# Recognition of a Bacillales protein-tyrosine phosphatase by a minibinder

Target, a protein-tyrosine phosphatase from Bacillales: MKHVLFVCTGNTCRSPLAEALLLHKNEEEIEVRSAGVYAADGVPPSVETLEVLKEKNISYQETSNLLTKEMIDWADIVLTMTVSHKQAAAAMYPYAADRIYTLHEFALDDKGRDIMDPIGADTDVYRQTAAEIERLMDHAIPKIKSL

Starting binder, a 77-residue minibinder: SRQKAEELEALGEEIANFFLKDLPDDKDDFLEALAFQRGQPKNLARIMEQLFLLLGEYKNDPKYQEYKKRHEEIVAQ

Predicted complex (target, then binder):
Amino acid sequence: MKHVLFVCTGNTCRSPLAEALLLHKNEEEIEVRSAGVYAADGVPPSVETLEVLKEKNISYQETSNLLTKEMIDWADIVLTMTVSHKQAAAAMYPYAADRIYTLHEFALDDKGRDIMDPIGADTDVYRQTAAEIERLMDHAIPKIKSL
Amino acid sequence: SRQKAEELEALGEEIANFFLKDLPDDKDDFLEALAFQRGQPKNLARIMEQLFLLLGEYKNDPKYQEYKKRHEEIVAQ
């Protein structure tokens, strides 16, 4: 069983998409959570995030969570949406830095590439973000299983 | 209260300008989160605690200690 933690800023746009998309793959060896570096607890995903998930027939009923030590300790791998998120999480939890990567870095060894925040944009931008995450996920899943 | 939320937001901006001035992406992430929680003192206080955790290597810096004390005073109001 591998524990994957997706991290973004507020846990309402990007990391819920990543969590939902990976859960939908139904990988029995993988458990998934998500959190935000500067999140409030209990905030629902953005309307656009929920709309994209509905179009894909993906059920998602989680709300936002603040990133905590417990979540970092639970994770076998922490996958952040941006380099800035990676740097923040590693500064907060330095002992875990060697298992914190951006999703681009982990999946494709593409350091410095971010998954851009779709907040404030229309649903088409959220669809593009979801497609980007799915493509990265296809490369990341074999690597997660190999941990 | 509204005053507590305004004070926390102002302090957060001051801390970010001082400690994150050379880390613009980190600064932008924090300031965006601060603005998103405008008027929410409990959420603002928690976000401020995350910033202090991020700045943990500066815990012995007098400016960090000053900011930490001011944060605690506002929360206690």
């Amino acid at each position: 069983m591998k524990h994957v933690l997706f991290v973004c800023t507020g846990n309402t746009c990007r990391s819920p998409l990543a969590e939902a998309l990976l859960l939908h793959k139904n990988e029995e060896e993988i458990e998934v959570r998500s959190a935000g570096v500067y999140a409030a607890d209990g905030v629902p995903p953005s309307v656009e995030t929920l709309e994209v998930l509905k179009e894909k027939n993906i059920s998602y009923q989680e709300t936002s969570n603040l990133l905590t030590k417990e979540m970092i300790d639970w994770a076998d791998i922490v996958l952040t949406m941006t380099v800035s998120h990676k740097q923040a999480a590693a500064a907060m939890y330095p002992y875990a830095a060697d298992r914190i990567y951006t999703l681009h870095e982990f999946a494709l060894d593409d350091k410095g590439r971010d998954i851009m925040d779709p907040i404030g944009a229309d649903t088409d931008v959220y669809r593009q973000t979801a497609a980007e995450i799915e493509r990265l996920m296809d490369h990341a899943i074999p690597k997660i299983k190999s941990l | 209260s509204r005053q507590k939320a305004e004070e926390l937001e102002a302090l957060g901006e001051e801390i970010a300008n001082f400690f994150l001035k050379d880390l613009p992406d980190d600064k932008d992430d924090f300031l965006e989160a601060l603005a998103f929680q405008r008027g929410q003192p409990k959420n603002l206080a928690r976000i401020m605690e995350q910033l202090f955790l991020l700045l943990g290597e500066y815990k012995n810096d007098p400016k960090y200690q000053e900011y930490k004390k001011r944060h605690e005073e506002i929360v206690a109001q």

The site on the target comprised loop residues, including Val37 to Asp41, Leu66 and Leu67, and a helical stretch from Ser84 to Met92. The binder faced it with helices 2 and 3. Every structure and outcome here was computed rather than measured. Mutations always refer to the binder, and each variant was made from and compared with the running best, initially the starting design.

## 1. Position 30

Phe30 to Ala was predicted to weaken binding. The alanine, in helix 2, still touched the target's Tyr38, and the binder's Leu51 gained contact with that ring. A methyl group probably replaced too little of the aromatic surface.

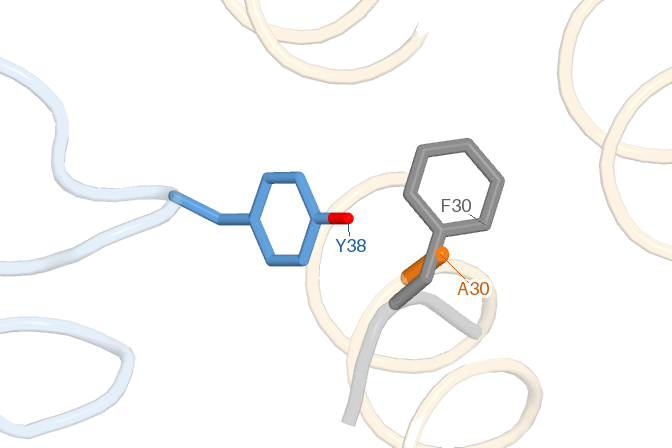
Phe30 to Ala beside the target's Tyr38, with the old side chain gray, the new one orange and target residues blue. Here and below, any dashes link polar atoms that lie close in one sampled model; the text follows the consensus of the predictions, so the two can differ.

## 2. Position 47

Ile47 to Tyr was predicted to diminish binding sharply. The isoleucine in helix 3 had rested against the target's Tyr38, whereas the variant could not be placed reliably. The larger ring may not have fitted.

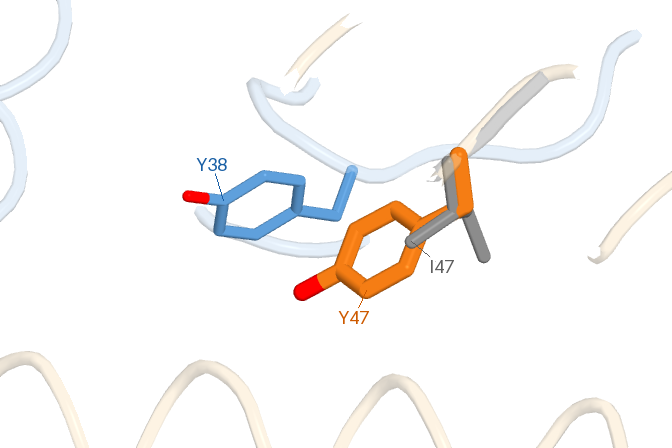
Ile47 to Tyr, overlaid on the earlier pose, with the target's Tyr38.

## 3. Position 15

Ile15 to Val left predicted binding essentially unchanged. Neither side chain at this helix 1 position made lasting contact with the target.

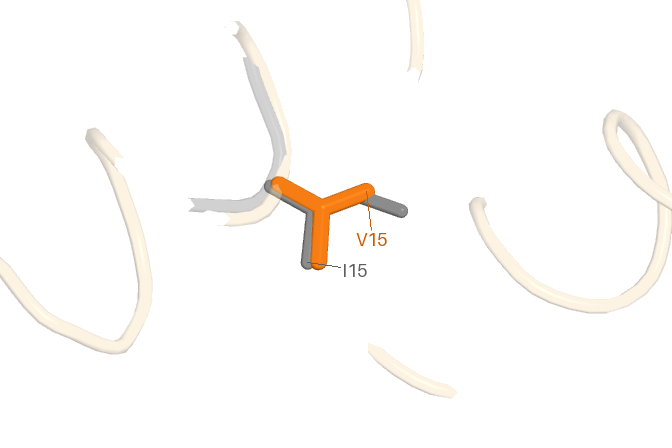
Ile15 to Val, with no target residue close enough to draw.

## 4. Position 56

Gly56 to Gln was predicted to strengthen binding. The glycine, in the loop after helix 3, had no stable target contact, but glutamine hydrogen-bonded to the backbone of the target's Ala91 and Met92. Backbone groups near a helix end often lack partners, which may explain why an amide suited this spot. The variant became the running best.

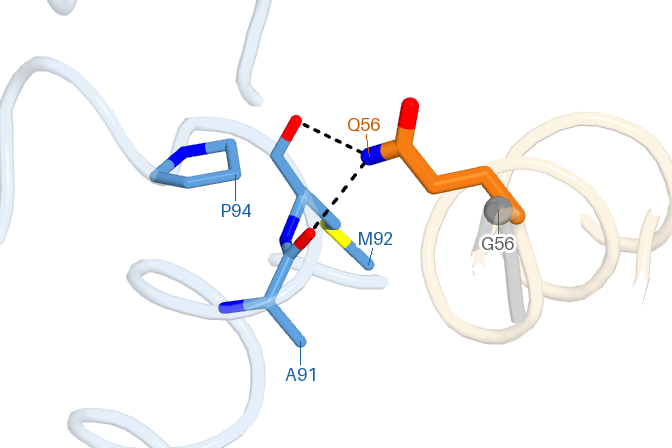
Gly56 to Gln with the target's Ala91, Met92 and Pro94.

## 5. Position 53

A steep fall in predicted binding followed Leu53 to Val. From helix 3, leucine had reached the target's Met92 and Tyr93, while valine reached only Met92. Its shorter length and poorer helix propensity could both have contributed.

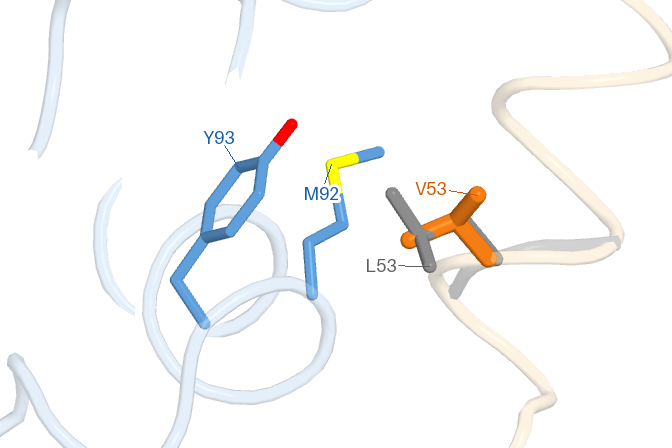
Leu53 to Val with the target's Met92 and Tyr93.

## 6. Positions 29 and 51

Asp29 to Tyr with Leu51 to Ile was predicted to weaken binding greatly. In helix 2, Asp29 had hydrogen-bonded to the target's Thr9 and Ser84, whereas tyrosine merely lay against Thr9, Tyr38 and His85. Position 51, in helix 3, only grazed the target's Tyr38 with either residue. The lost hydrogen bonds were a plausible cause, though this pair alone could not establish that.

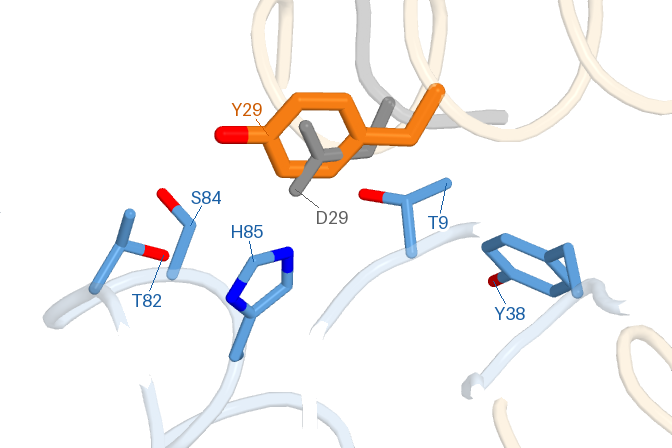
Asp29 to Tyr with the target's Thr9, Tyr38, Thr82, Ser84 and His85.

## 7. Positions 26 and 54

Together, Asp26 to Met and Leu54 to Ala were predicted to boost binding. In helix 2, aspartate had only brushed the target's Ser84, Gln87 and Ala88, but methionine settled against them. In helix 3, Ala54 kept leucine's contact with the target's Met92 and gave up Ala88. The binder's Gln50 also gained the target's Met92, while Asp29 lost its bond to Thr9.

A flexible, nonpolar side chain may have covered the target's helix better than a short carboxylate, but neither mutation was tested alone. Both were carried forward in the new running best.

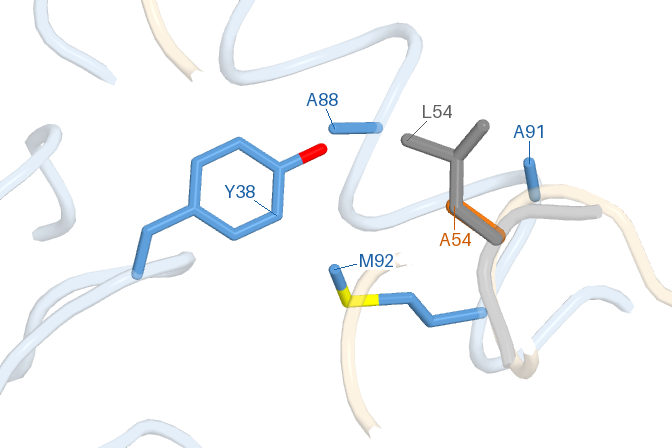
Leu54 to Ala with the target's Tyr38, Ala88, Ala91 and Met92.

## 8. Positions 30 and 33

Phe30 to Ala with Ala33 to Gly made little difference to predicted binding. Ala30 still touched the target's Tyr38, while Gly33, also in helix 2, retained only glancing contact. The binder's Glu32 and Leu51 gained contact with the target's Thr9 and Tyr38, respectively. Either the glycine or the mutations acquired since variant 1 may have offset the missing ring.

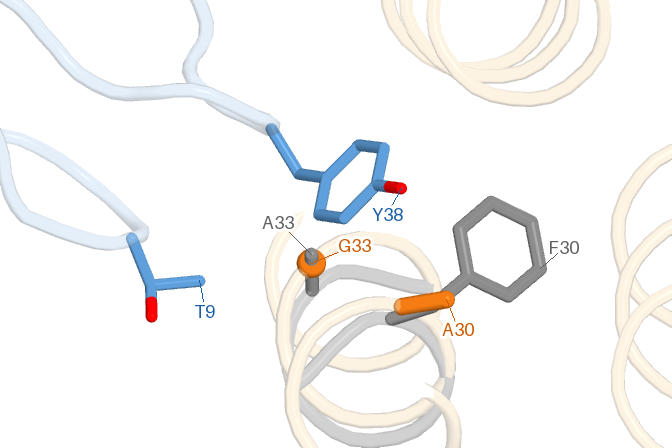
Phe30 to Ala and Ala33 to Gly with the target's Thr9 and Tyr38.

## 9. Position 51

Leu51 to Ile alone was predicted to be neutral. Isoleucine met the target's Tyr38 more fully, and the binder's Met26 exchanged packing against the target's Ser84 for a backbone hydrogen bond. This tolerance pointed to Asp29 to Tyr as the trouble in variant 6, although the backgrounds differed.

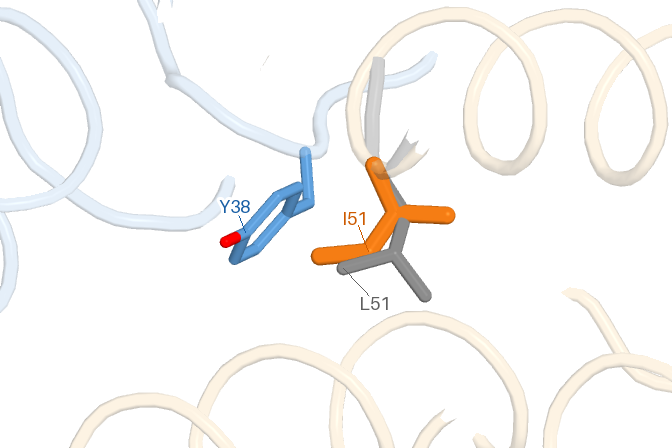
Leu51 to Ile beside the target's Tyr38.

## 10. Position 30

With Phe30 to Tyr, predicted binding held steady. Both rings lay against the target's Tyr38, and the added hydroxyl brought no evident benefit.

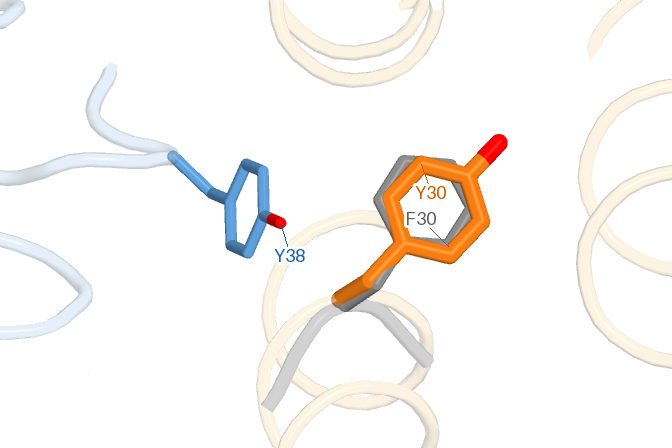
Phe30 to Tyr beside the target's Tyr38.

## 11. Positions 43 and 46

Asn43 to Ser with Arg46 to Asn was predicted to diminish binding severely. In helix 3, Asn43 had touched the target's Ala40, while Arg46 had formed a salt bridge with Asp41 and leaned on Leu66. The variant had no dependable pose. Asparagine lacks arginine's charge and reach, a likely explanation, though the serine may have shared responsibility.

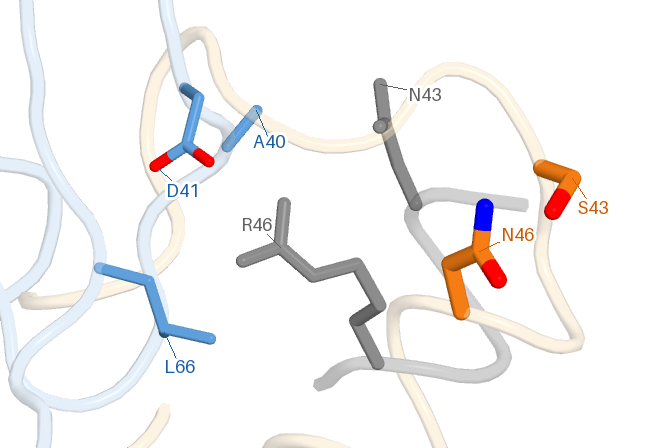
Asn43 to Ser and Arg46 to Asn, overlaid on the earlier pose, with the target's Ala40, Asp41 and Leu66.

## 12. Positions 33 and 53

Ala33 to Phe with Leu53 to Met was predicted to weaken binding substantially. Phe33 kept contact with the target's Tyr38 and added Thr9 and Gly10, while Met53 preserved contact with Met92 and Tyr93. The binder's Asp29 and Asn43 lost their packing against the target's Tyr38 and Ala40. Crowding by the new ring was possible, but the contacts identified no clear culprit.

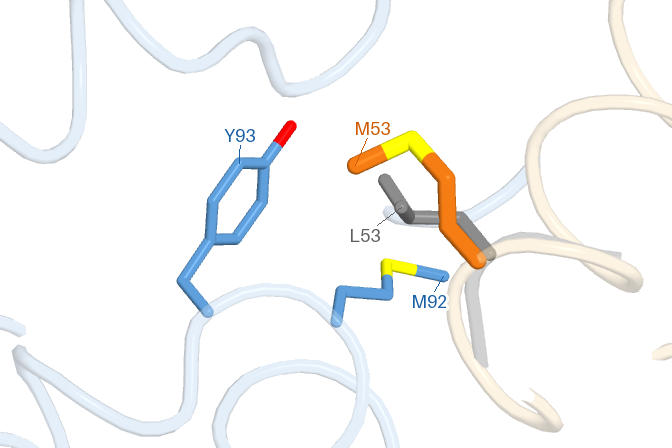
Leu53 to Met with the target's Met92 and Tyr93.

## 13. Position 61

Asp61 to Glu had no appreciable effect on predicted binding. Neither loop residue engaged the target consistently. The binder's Asp29 and Asn43 lost the same packing as in variant 12, so those losses alone probably mattered little.

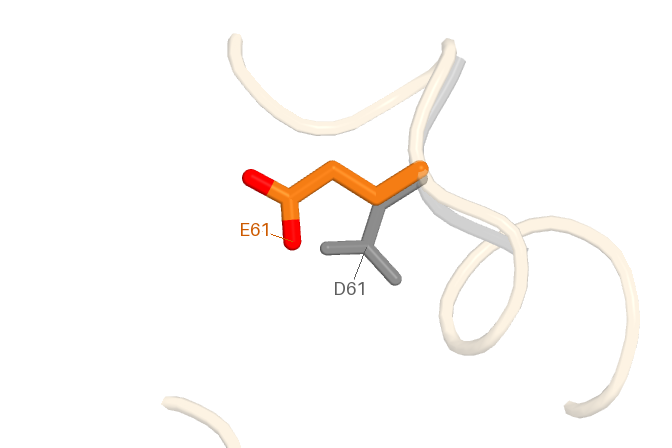
Asp61 to Glu, with no target residue close enough to draw.

## 14. Positions 33 and 50

A large drop in predicted binding accompanied Ala33 to Asn with Gln50 to Trp. Ala33 had touched the target's Tyr38. From helix 3, Gln50 had hydrogen-bonded to the backbone of the target's Val37 and Leu67 amid Tyr38, Leu66 and Met92. No convincing pose emerged. Tryptophan was probably too bulky to reproduce the amide's bonds, although the effect of Asn33 was not separated.

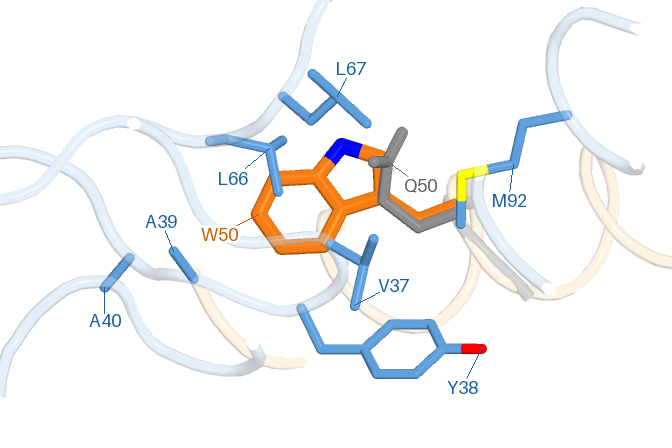
Gln50 to Trp, overlaid on the earlier pose, with the target's Val37 to Ala40, Leu66, Leu67 and Met92.

## 15. Positions 32 and 54

Glu32 to Arg with Ala54 to Ile left predicted binding about level. Arginine removed a like-charge approach to the target's Asp117 but found no stable partner. Isoleucine added the target's Tyr38 and Ala88 to its Met92 contact, and the binder's Asp29 switched its hydrogen bond from the target's Ser84 to Thr9. The apparent improvements brought no net gain.

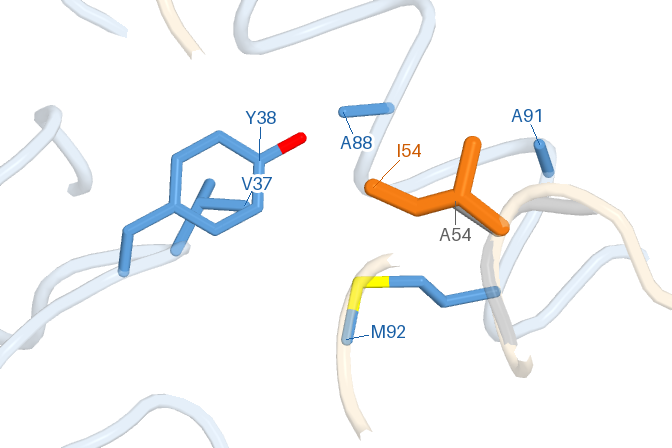
Ala54 to Ile with the target's Val37, Tyr38, Ala88, Ala91 and Met92.

## 16. Position 50

Gln50 to Pro was predicted to diminish binding drastically. Proline still touched the target's Tyr38, Leu66 and Met92 but lost the hydrogen bonds to Val37 and Leu67, and helix 2 contacts around the target's Ser84 rearranged. The missing bonds probably mattered, though proline may also have distorted helix 3.

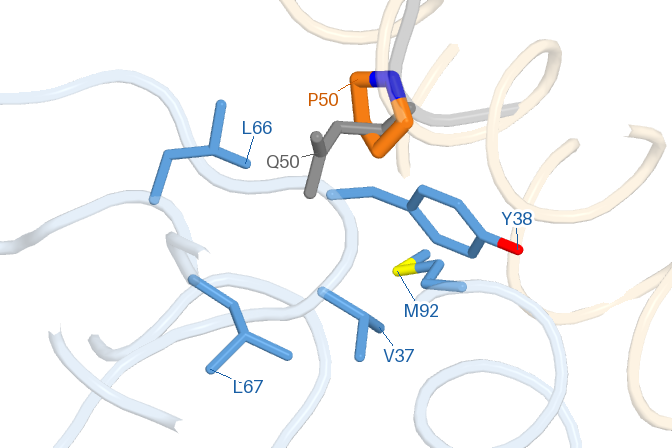
Gln50 to Pro with the target's Val37, Tyr38, Leu66, Leu67 and Met92.

## 17. Position 25

Predicted binding scarcely moved with Asp25 to Ser. This helix 2 mutation removed a negative charge near the target's Asp114, and serine just skimmed Ser84. Any repulsion had apparently been minor.

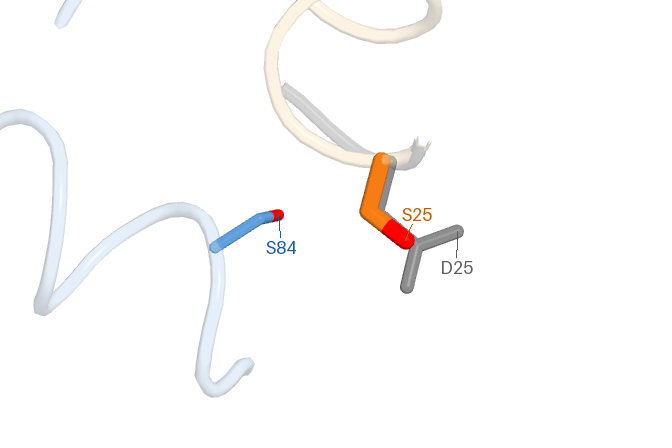
Asp25 to Ser beside the target's Ser84.

## 18. Position 30

Phe30 to Gly was predicted to weaken binding. Glycine hardly reached the target's Tyr38, and renewed packing by the binder's Leu51 did not compensate. Lost surface and a more flexible helix were both plausible causes.

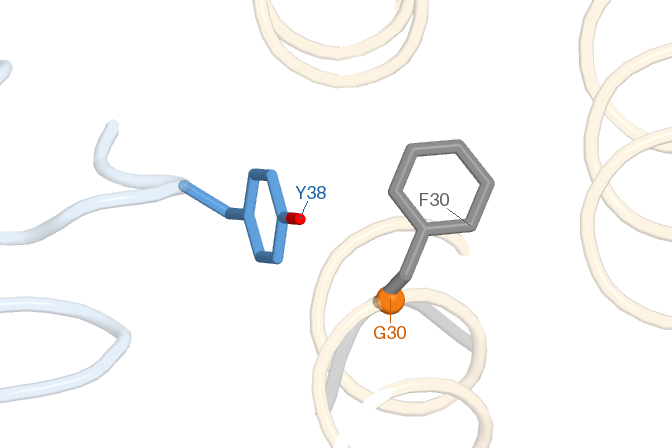
Phe30 to Gly beside the target's Tyr38.

## What the target wants

The best design overall was variant 7, which carried Asp26 to Met, Leu54 to Ala and Gly56 to Gln. It was predicted to bind more strongly than the starting design, with a confidently modelled interface.

Final binder: SRQKAEELEALGEEIANFFLKDLPDMKDDFLEALAFQRGQPKNLARIMEQLFLALQEYKNDPKYQEYKKRHEEIVAQ

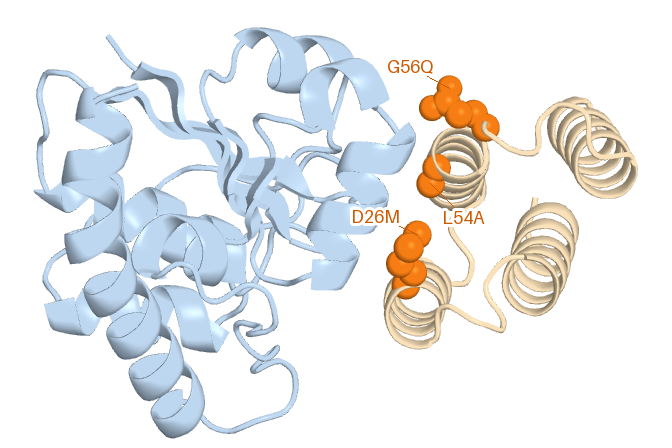
The final complex, with the target pale blue, the binder pale orange and side chains that differ from the start as orange spheres.

The predictions favored a snug nonpolar surround for the target's Tyr38: isoleucine at binder position 47, a small residue at 33 and an aromatic ring at 30, although alanine at 30 was tolerated alongside Gly33. They favored leucine at 53, spanning the target's Met92 and Tyr93, and Met26 paired with Ala54 along the target's helix.

The preferred polar groups had definite partners. Gln50 and Gln56 bonded to the target's backbone, Asp29 to its Ser84 and Arg46 to its Asp41, though the evidence for 29 and 46 came from paired mutations.

The predictions argued against tyrosine at 47, valine at 53, proline at 50 and glycine at 30 and, less certainly, against bulky rings at 29, 33 and 50. Conservative changes away from the interface and removal of nearby like charges offered no predicted advantage.